The target is an HPr-rel-A system PqqD family protein from Dechloromonas.

Target sequence: MPEAIIFLQSTDLIFRVFEDEDLAVVYDPRNGNTHLFSIVAHELYQLLASAPATLQELKFSLFQRFSDDDQDMITAAVDAAFVQLQCADLIDIVAN

Starting binder sequence: MLLILTIKIKEDEDGDVKVSIEVDIDPSISPEELESIFDKLEAGVKEMYEYHKEKGNPELGQKMFEAAKEMLRKAFKEFLEELQ

Nothing here was measured: every structure and binding effect is a computational prediction.

## Candidate 1: position 5

With Leu5→Ile in the binder's first strand, predicted binding was far stronger than for the starting design. Both residues packed against target Leu36 and shared a backbone hydrogen bond with it. The small shifts elsewhere did not explain the gain, though isoleucine's preference for strands may have steadied the pairing. This became the current lead.

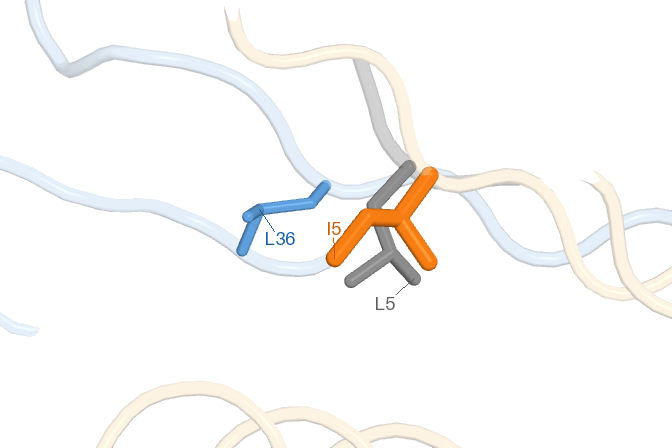
Leu5→Ile beside target Leu36, with the old side chain gray, the new one orange and target residues blue. The close-ups each come from a single predicted structure, whose polar contacts are dashed; the discussion ignores those that don't recur across predictions.

## Candidate 2: positions 2 and 8

Leu2→Ile with Lys8→Gln computed as strongly negative for binding against the current lead. Binder residue 2, in a loop, went from grazing target Val83 to grazing Ala80, while glutamine kept the lysine's contact with target Asn33. Such small differences left the drop unexplained.

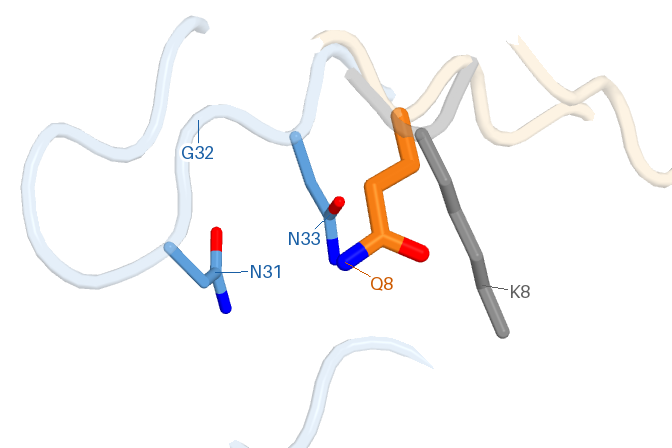
Lys8→Gln near target Asn31, Gly32 and Asn33.

## Candidate 3: positions 40 and 48

The Lys40→Tyr, Met48→Glu variant was predicted to bind much less strongly than the current lead. In the binder's first helix, Lys40 had rested against target Phe18 and Glu21, and Met48 against Tyr27. The variant could not be placed reliably. Removing a positive charge near a glutamate or putting a negative one against an aromatic ring could each have hurt.

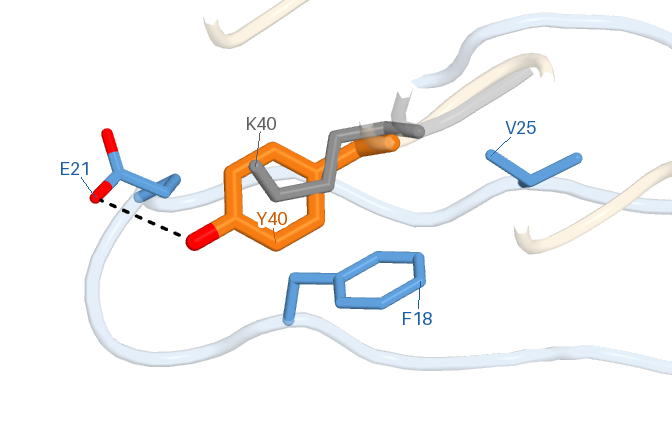
Lys40→Tyr near target Phe18, Glu21 and Val25.

## Candidate 4: position 3

Leu3→Ile was modelled against the current lead, and its binding was judged better. This loop residue kept its backbone hydrogen bond to target Gln84 but lost its packing on target Leu36, while binder Leu2 settled against target Ala80. Branching close to the backbone may have helped position the loop. The mutation was carried forward.

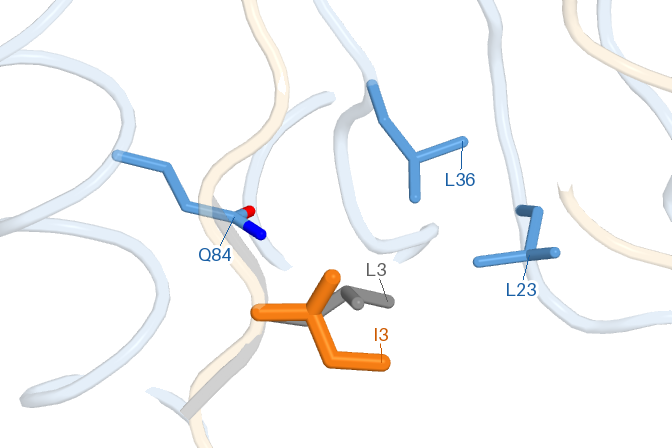
Leu3→Ile near target Leu23, Leu36 and Gln84.

## Candidate 5: position 7

Compared with the current lead, the binder carrying Ile7→Met showed a large loss of predicted affinity. Methionine preserved both the backbone hydrogen bond and the packing with target Thr34, so the contacts offered no explanation. A long, flexible side chain may have supported the strand less well than isoleucine.

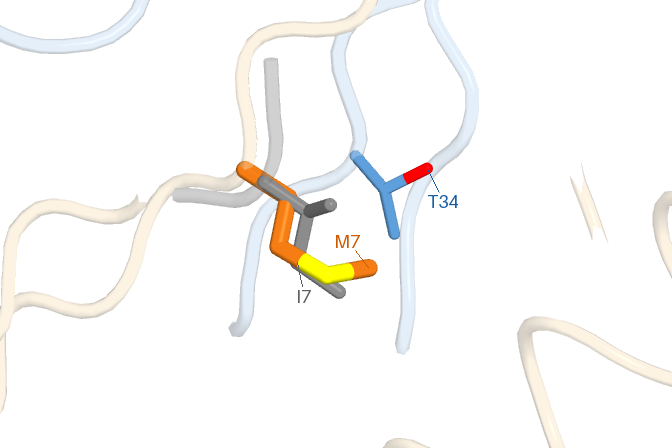
Ile7→Met beside target Thr34.

## Candidate 6: position 6

Placed in the current lead, Thr6→Tyr appeared highly unfavorable to binding in the model. The threonine had packed against target Asn33 and His35 and hydrogen-bonded to the histidine. With tyrosine, the binder's placement became uncertain, perhaps because the ring was too large for this strand position.

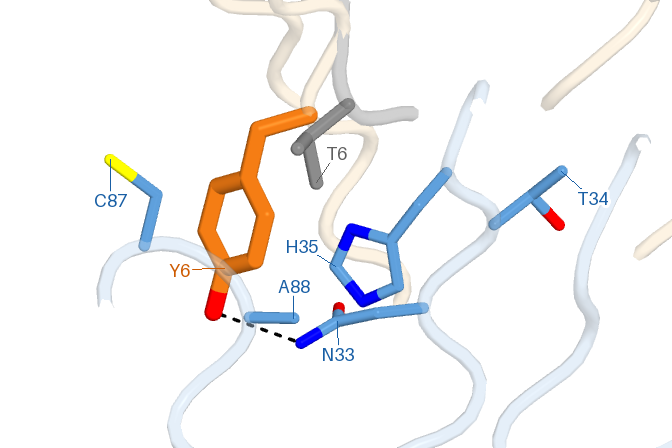
Thr6→Tyr among target Asn33, Thr34, His35, Cys87 and Ala88.

## Candidate 7: positions 8 and 51

For Lys8→Tyr with Tyr51→Ile, predicted binding strength fell far below the current lead's. Binder Lys8 had touched target Asn33, and the helix residue Tyr51 had covered target Ile14, Tyr27 and Pro29. No dependable complex emerged. Isoleucine may have been too small for that hydrophobic patch, but its effect could not be separated from its partner's.

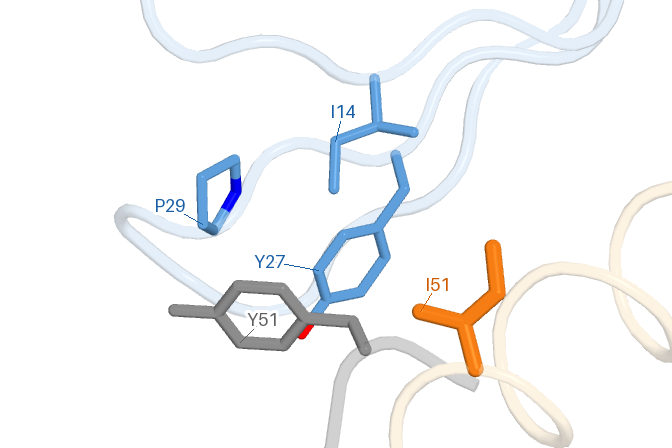
Tyr51→Ile near target Ile14, Tyr27 and Pro29.

## Candidate 8: positions 8 and 37

The computed effect of Lys8→Phe with Ile37→Glu was sharply negative for binding. Lys8 had lain against polar target Asn33, while Ile37, on the binder's helix, had brushed target Leu23 and Leu36. The model found no convincing arrangement, and either mutation could have mismatched its surroundings, with a nonpolar ring by an amide or a charge by leucines.

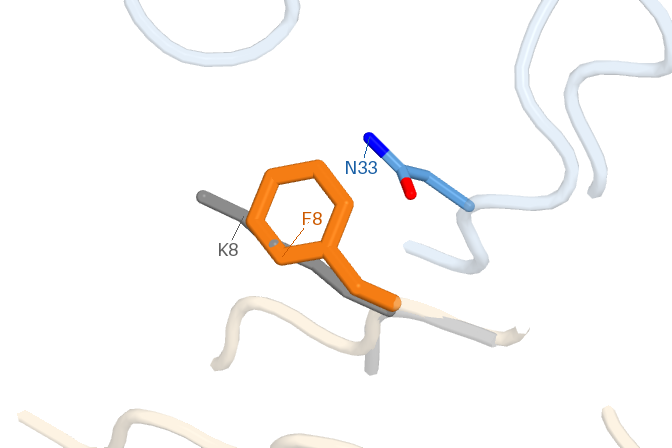
Lys8→Phe beside target Asn33, with the variant laid onto the earlier design's pose.

## Candidate 9: positions 5 and 64

The Ile5→Arg, Met64→Phe variant was expected to bind far more weakly than the current lead. Ile5 had paired with and packed against target Leu36, whereas Met64, in the binder's second helix, had only skimmed target Tyr27. The variant's position was unreliable. A charge at a hydrophobic strand contact was a plausible cause, though phenylalanine may have contributed.

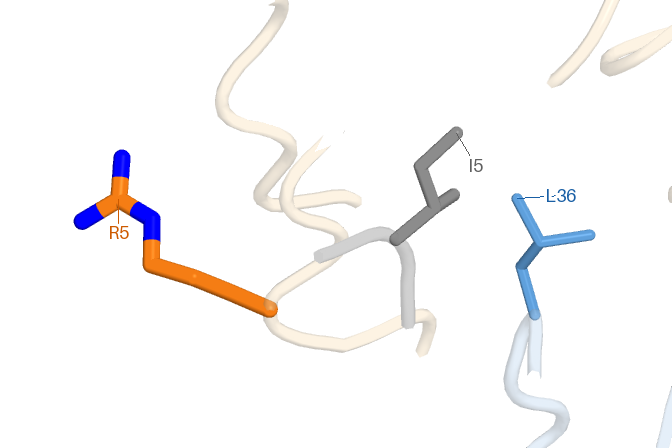
Ile5→Arg beside target Leu36, with the variant superimposed on the earlier design's pose.

## Candidate 10: positions 6 and 47

When Thr6→Gln with Glu47→Ala was compared with the current lead, its predicted binding was worse. Glutamine still packed on target His35, but gave up its hydrogen bond there and the Asn33 contact, reaching instead to the backbone of target Cys87. On the binder's helix, alanine lost the salt bridge to target Arg16 and merely grazed Ile14. Either change could have been responsible.

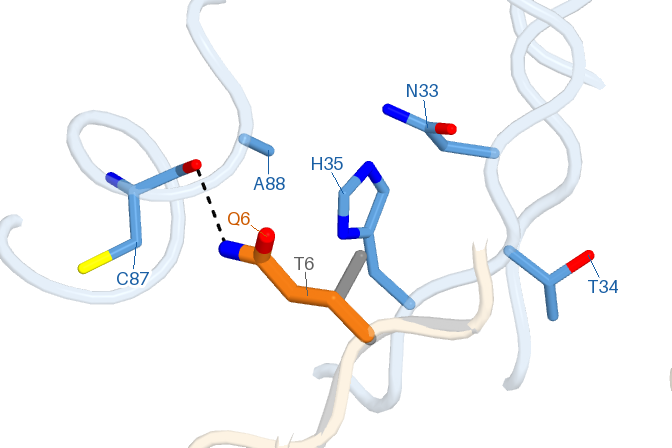
Thr6→Gln among target Asn33, Thr34, His35, Cys87 and Ala88.

## Candidate 11: position 36

Relative to the current lead, the binder carrying Ser36→Arg gained predicted affinity. From the first helix, serine had hardly reached target Glu21. Arginine packed against it, formed a salt bridge and hydrogen-bonded to its backbone, so length and positive charge both seemed useful. Binder Ile37 and Lys40 also gained packing on target Leu36 and Leu23, respectively. This became the current lead.

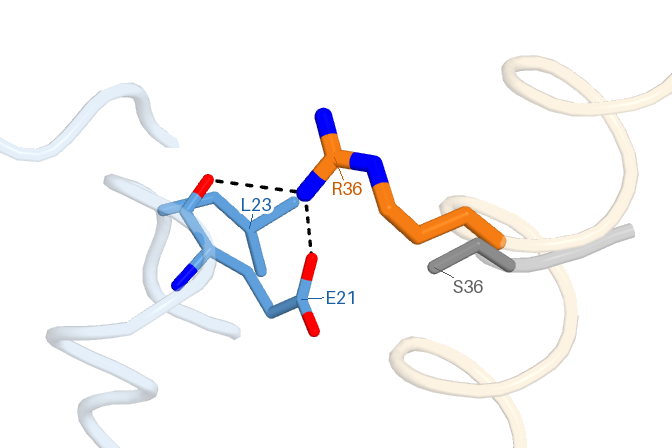
Ser36→Arg near target Glu21 and Leu23.

## Candidate 12: position 2

In the current lead, Leu2→Phe was predicted to be very unfavorable to binding. Leucine had nestled against Ala80 and Val83 on a target helix, but phenylalanine made no lasting contact. Binder Ile37 and His52 also lost their packing on the target. The site seemed to need leucine's shape as well as its hydrophobicity.

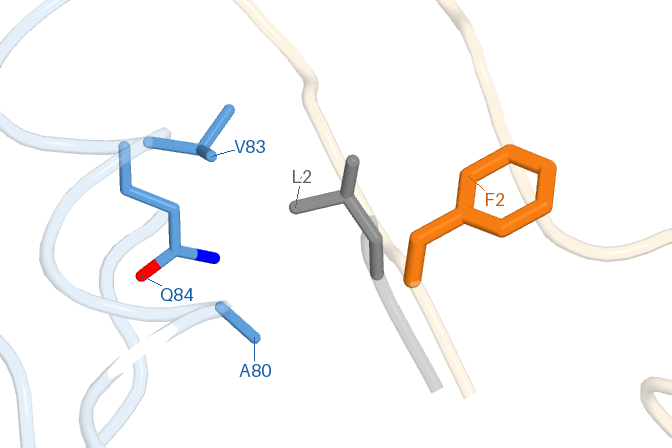
Leu2→Phe near target Ala80, Val83 and Gln84.

## Candidate 13: position 7

Modelled binding for Ile7→Asp was much weaker than for the current lead. Isoleucine had paired with and packed on target Thr34, whereas the aspartate variant had no trustworthy placement. Aspartate is charged and a poor strand former. Together with the methionine result, this suggested a need for a branched hydrophobic residue.

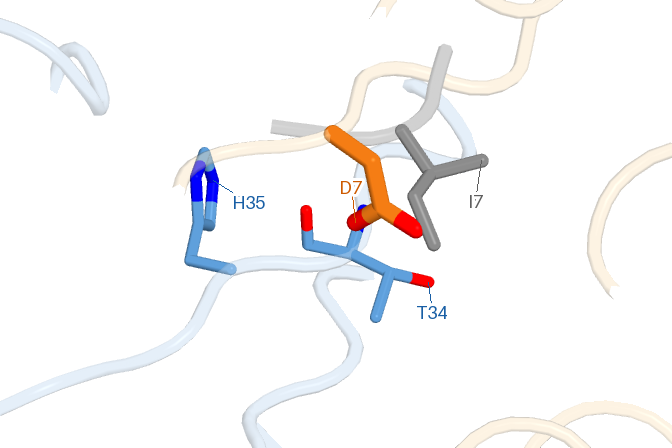
Ile7→Asp near target Thr34 and His35.

## Candidate 14: positions 48 and 51

Met48→Tyr with Tyr51→Trp computed as a large setback for binding. Both new rings packed on target Tyr27, and tryptophan kept target Ile14 but lost Pro29. Binder His52 lost its hydrogen bond to target Tyr27 and Leu2 its packing on target Ala80, although Glu47 regained a salt bridge with target Arg16. The added bulk may have crowded the patch.

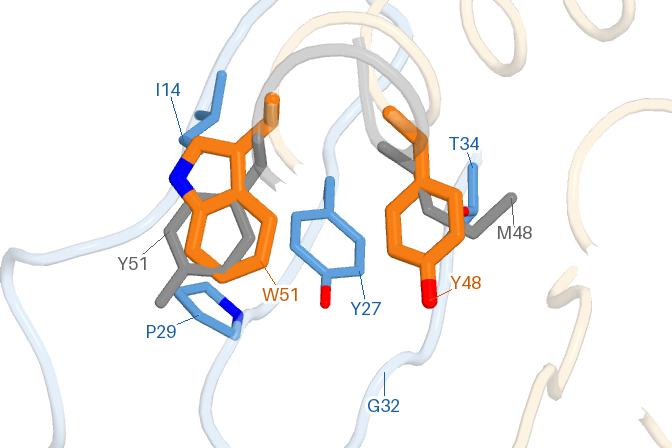
Met48→Tyr and Tyr51→Trp near target Ile14, Tyr27, Pro29, Gly32 and Thr34.

## Candidate 15: positions 41 and 45

The Leu41→Ile, Val45→Thr variant was predicted to bind less strongly than the current lead. On the binder's helix, isoleucine kept leucine's contact with target Leu36 but lost Val25. Threonine, like valine, only brushed target Val25 and Thr34, and binder Ile7 stopped packing on Thr34. The pair may have loosened the hydrophobic middle of the interface.

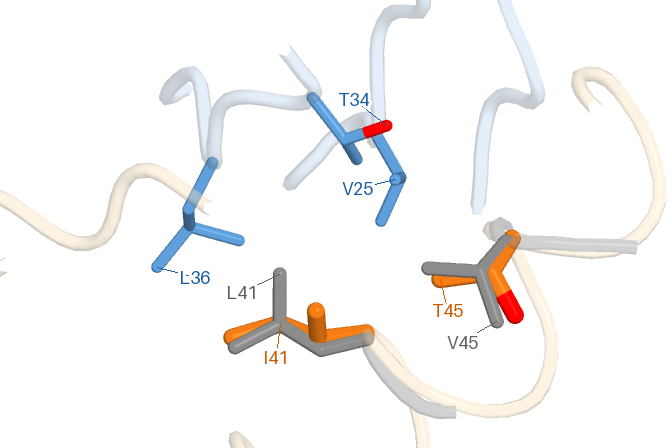
Leu41→Ile and Val45→Thr near target Val25, Thr34 and Leu36.

## Candidate 16: positions 6 and 43

Thr6→Val with Ala43→Glu was modelled against the current lead, and its binding came out better. Valine, close to threonine in shape, kept the packing on target Asn33 and His35 without the hydrogen bond. On the binder's helix, glutamate retained alanine's contact with target Phe18 and added a salt bridge to Arg16. Neither was tried alone, so the credit could not be divided, and both were kept.

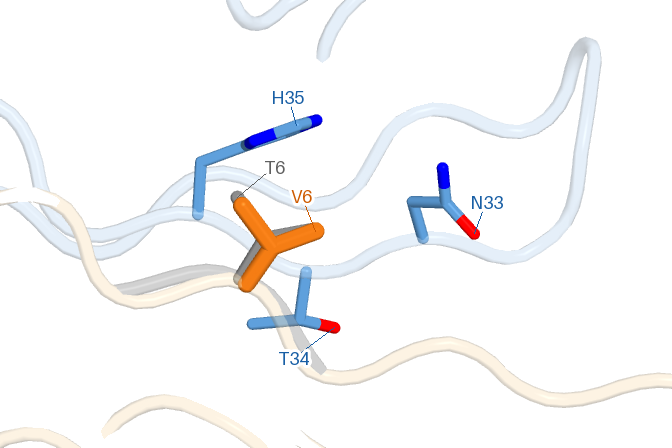
Thr6→Val near target Asn33, Thr34 and His35.

## The resulting design

Candidate 16 was the best overall, combining Leu3→Ile, Leu5→Ile, Thr6→Val, Ser36→Arg and Ala43→Glu. Its interface was modelled with confidence, and its predicted binding was far better than the starting design's.

Final binder sequence: MLIIIVIKIKEDEDGDVKVSIEVDIDPSISPEELERIFDKLEEGVKEMYEYHKEKGNPELGQKMFEAAKEMLRKAFKEFLEELQ

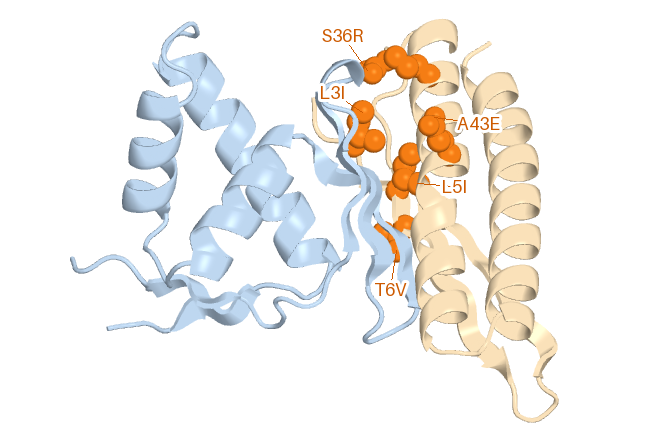
The final complex, with the target pale blue, the binder pale orange and side chains that differ from the start as orange spheres.

## What this target wants

The predictions favored a binder strand paired with target Thr34 and Leu36, carrying compact, branched side chains: isoleucine at 5 and 7, and valine or threonine at 6. In the preceding loop, they favored Leu2 against target Ala80 and Val83, and Ile3, whose backbone bonded to target Gln84.

Along the binder's helix, the favored design kept Ile37 and Leu41 on target Leu36, with Met48, Tyr51 and His52 around target Tyr27. It also matched the target's charges, placing Arg36 and Lys40 by Glu21, and Glu43 and Glu47 by Arg16.

The predictions argued against aromatic rings at binder positions 2 and 6, and methionine or aspartate at 7. Less certainly, because the mutations came in pairs, they also disfavored replacing Lys8, putting charges at hydrophobic contacts and adding bulk around target Tyr27.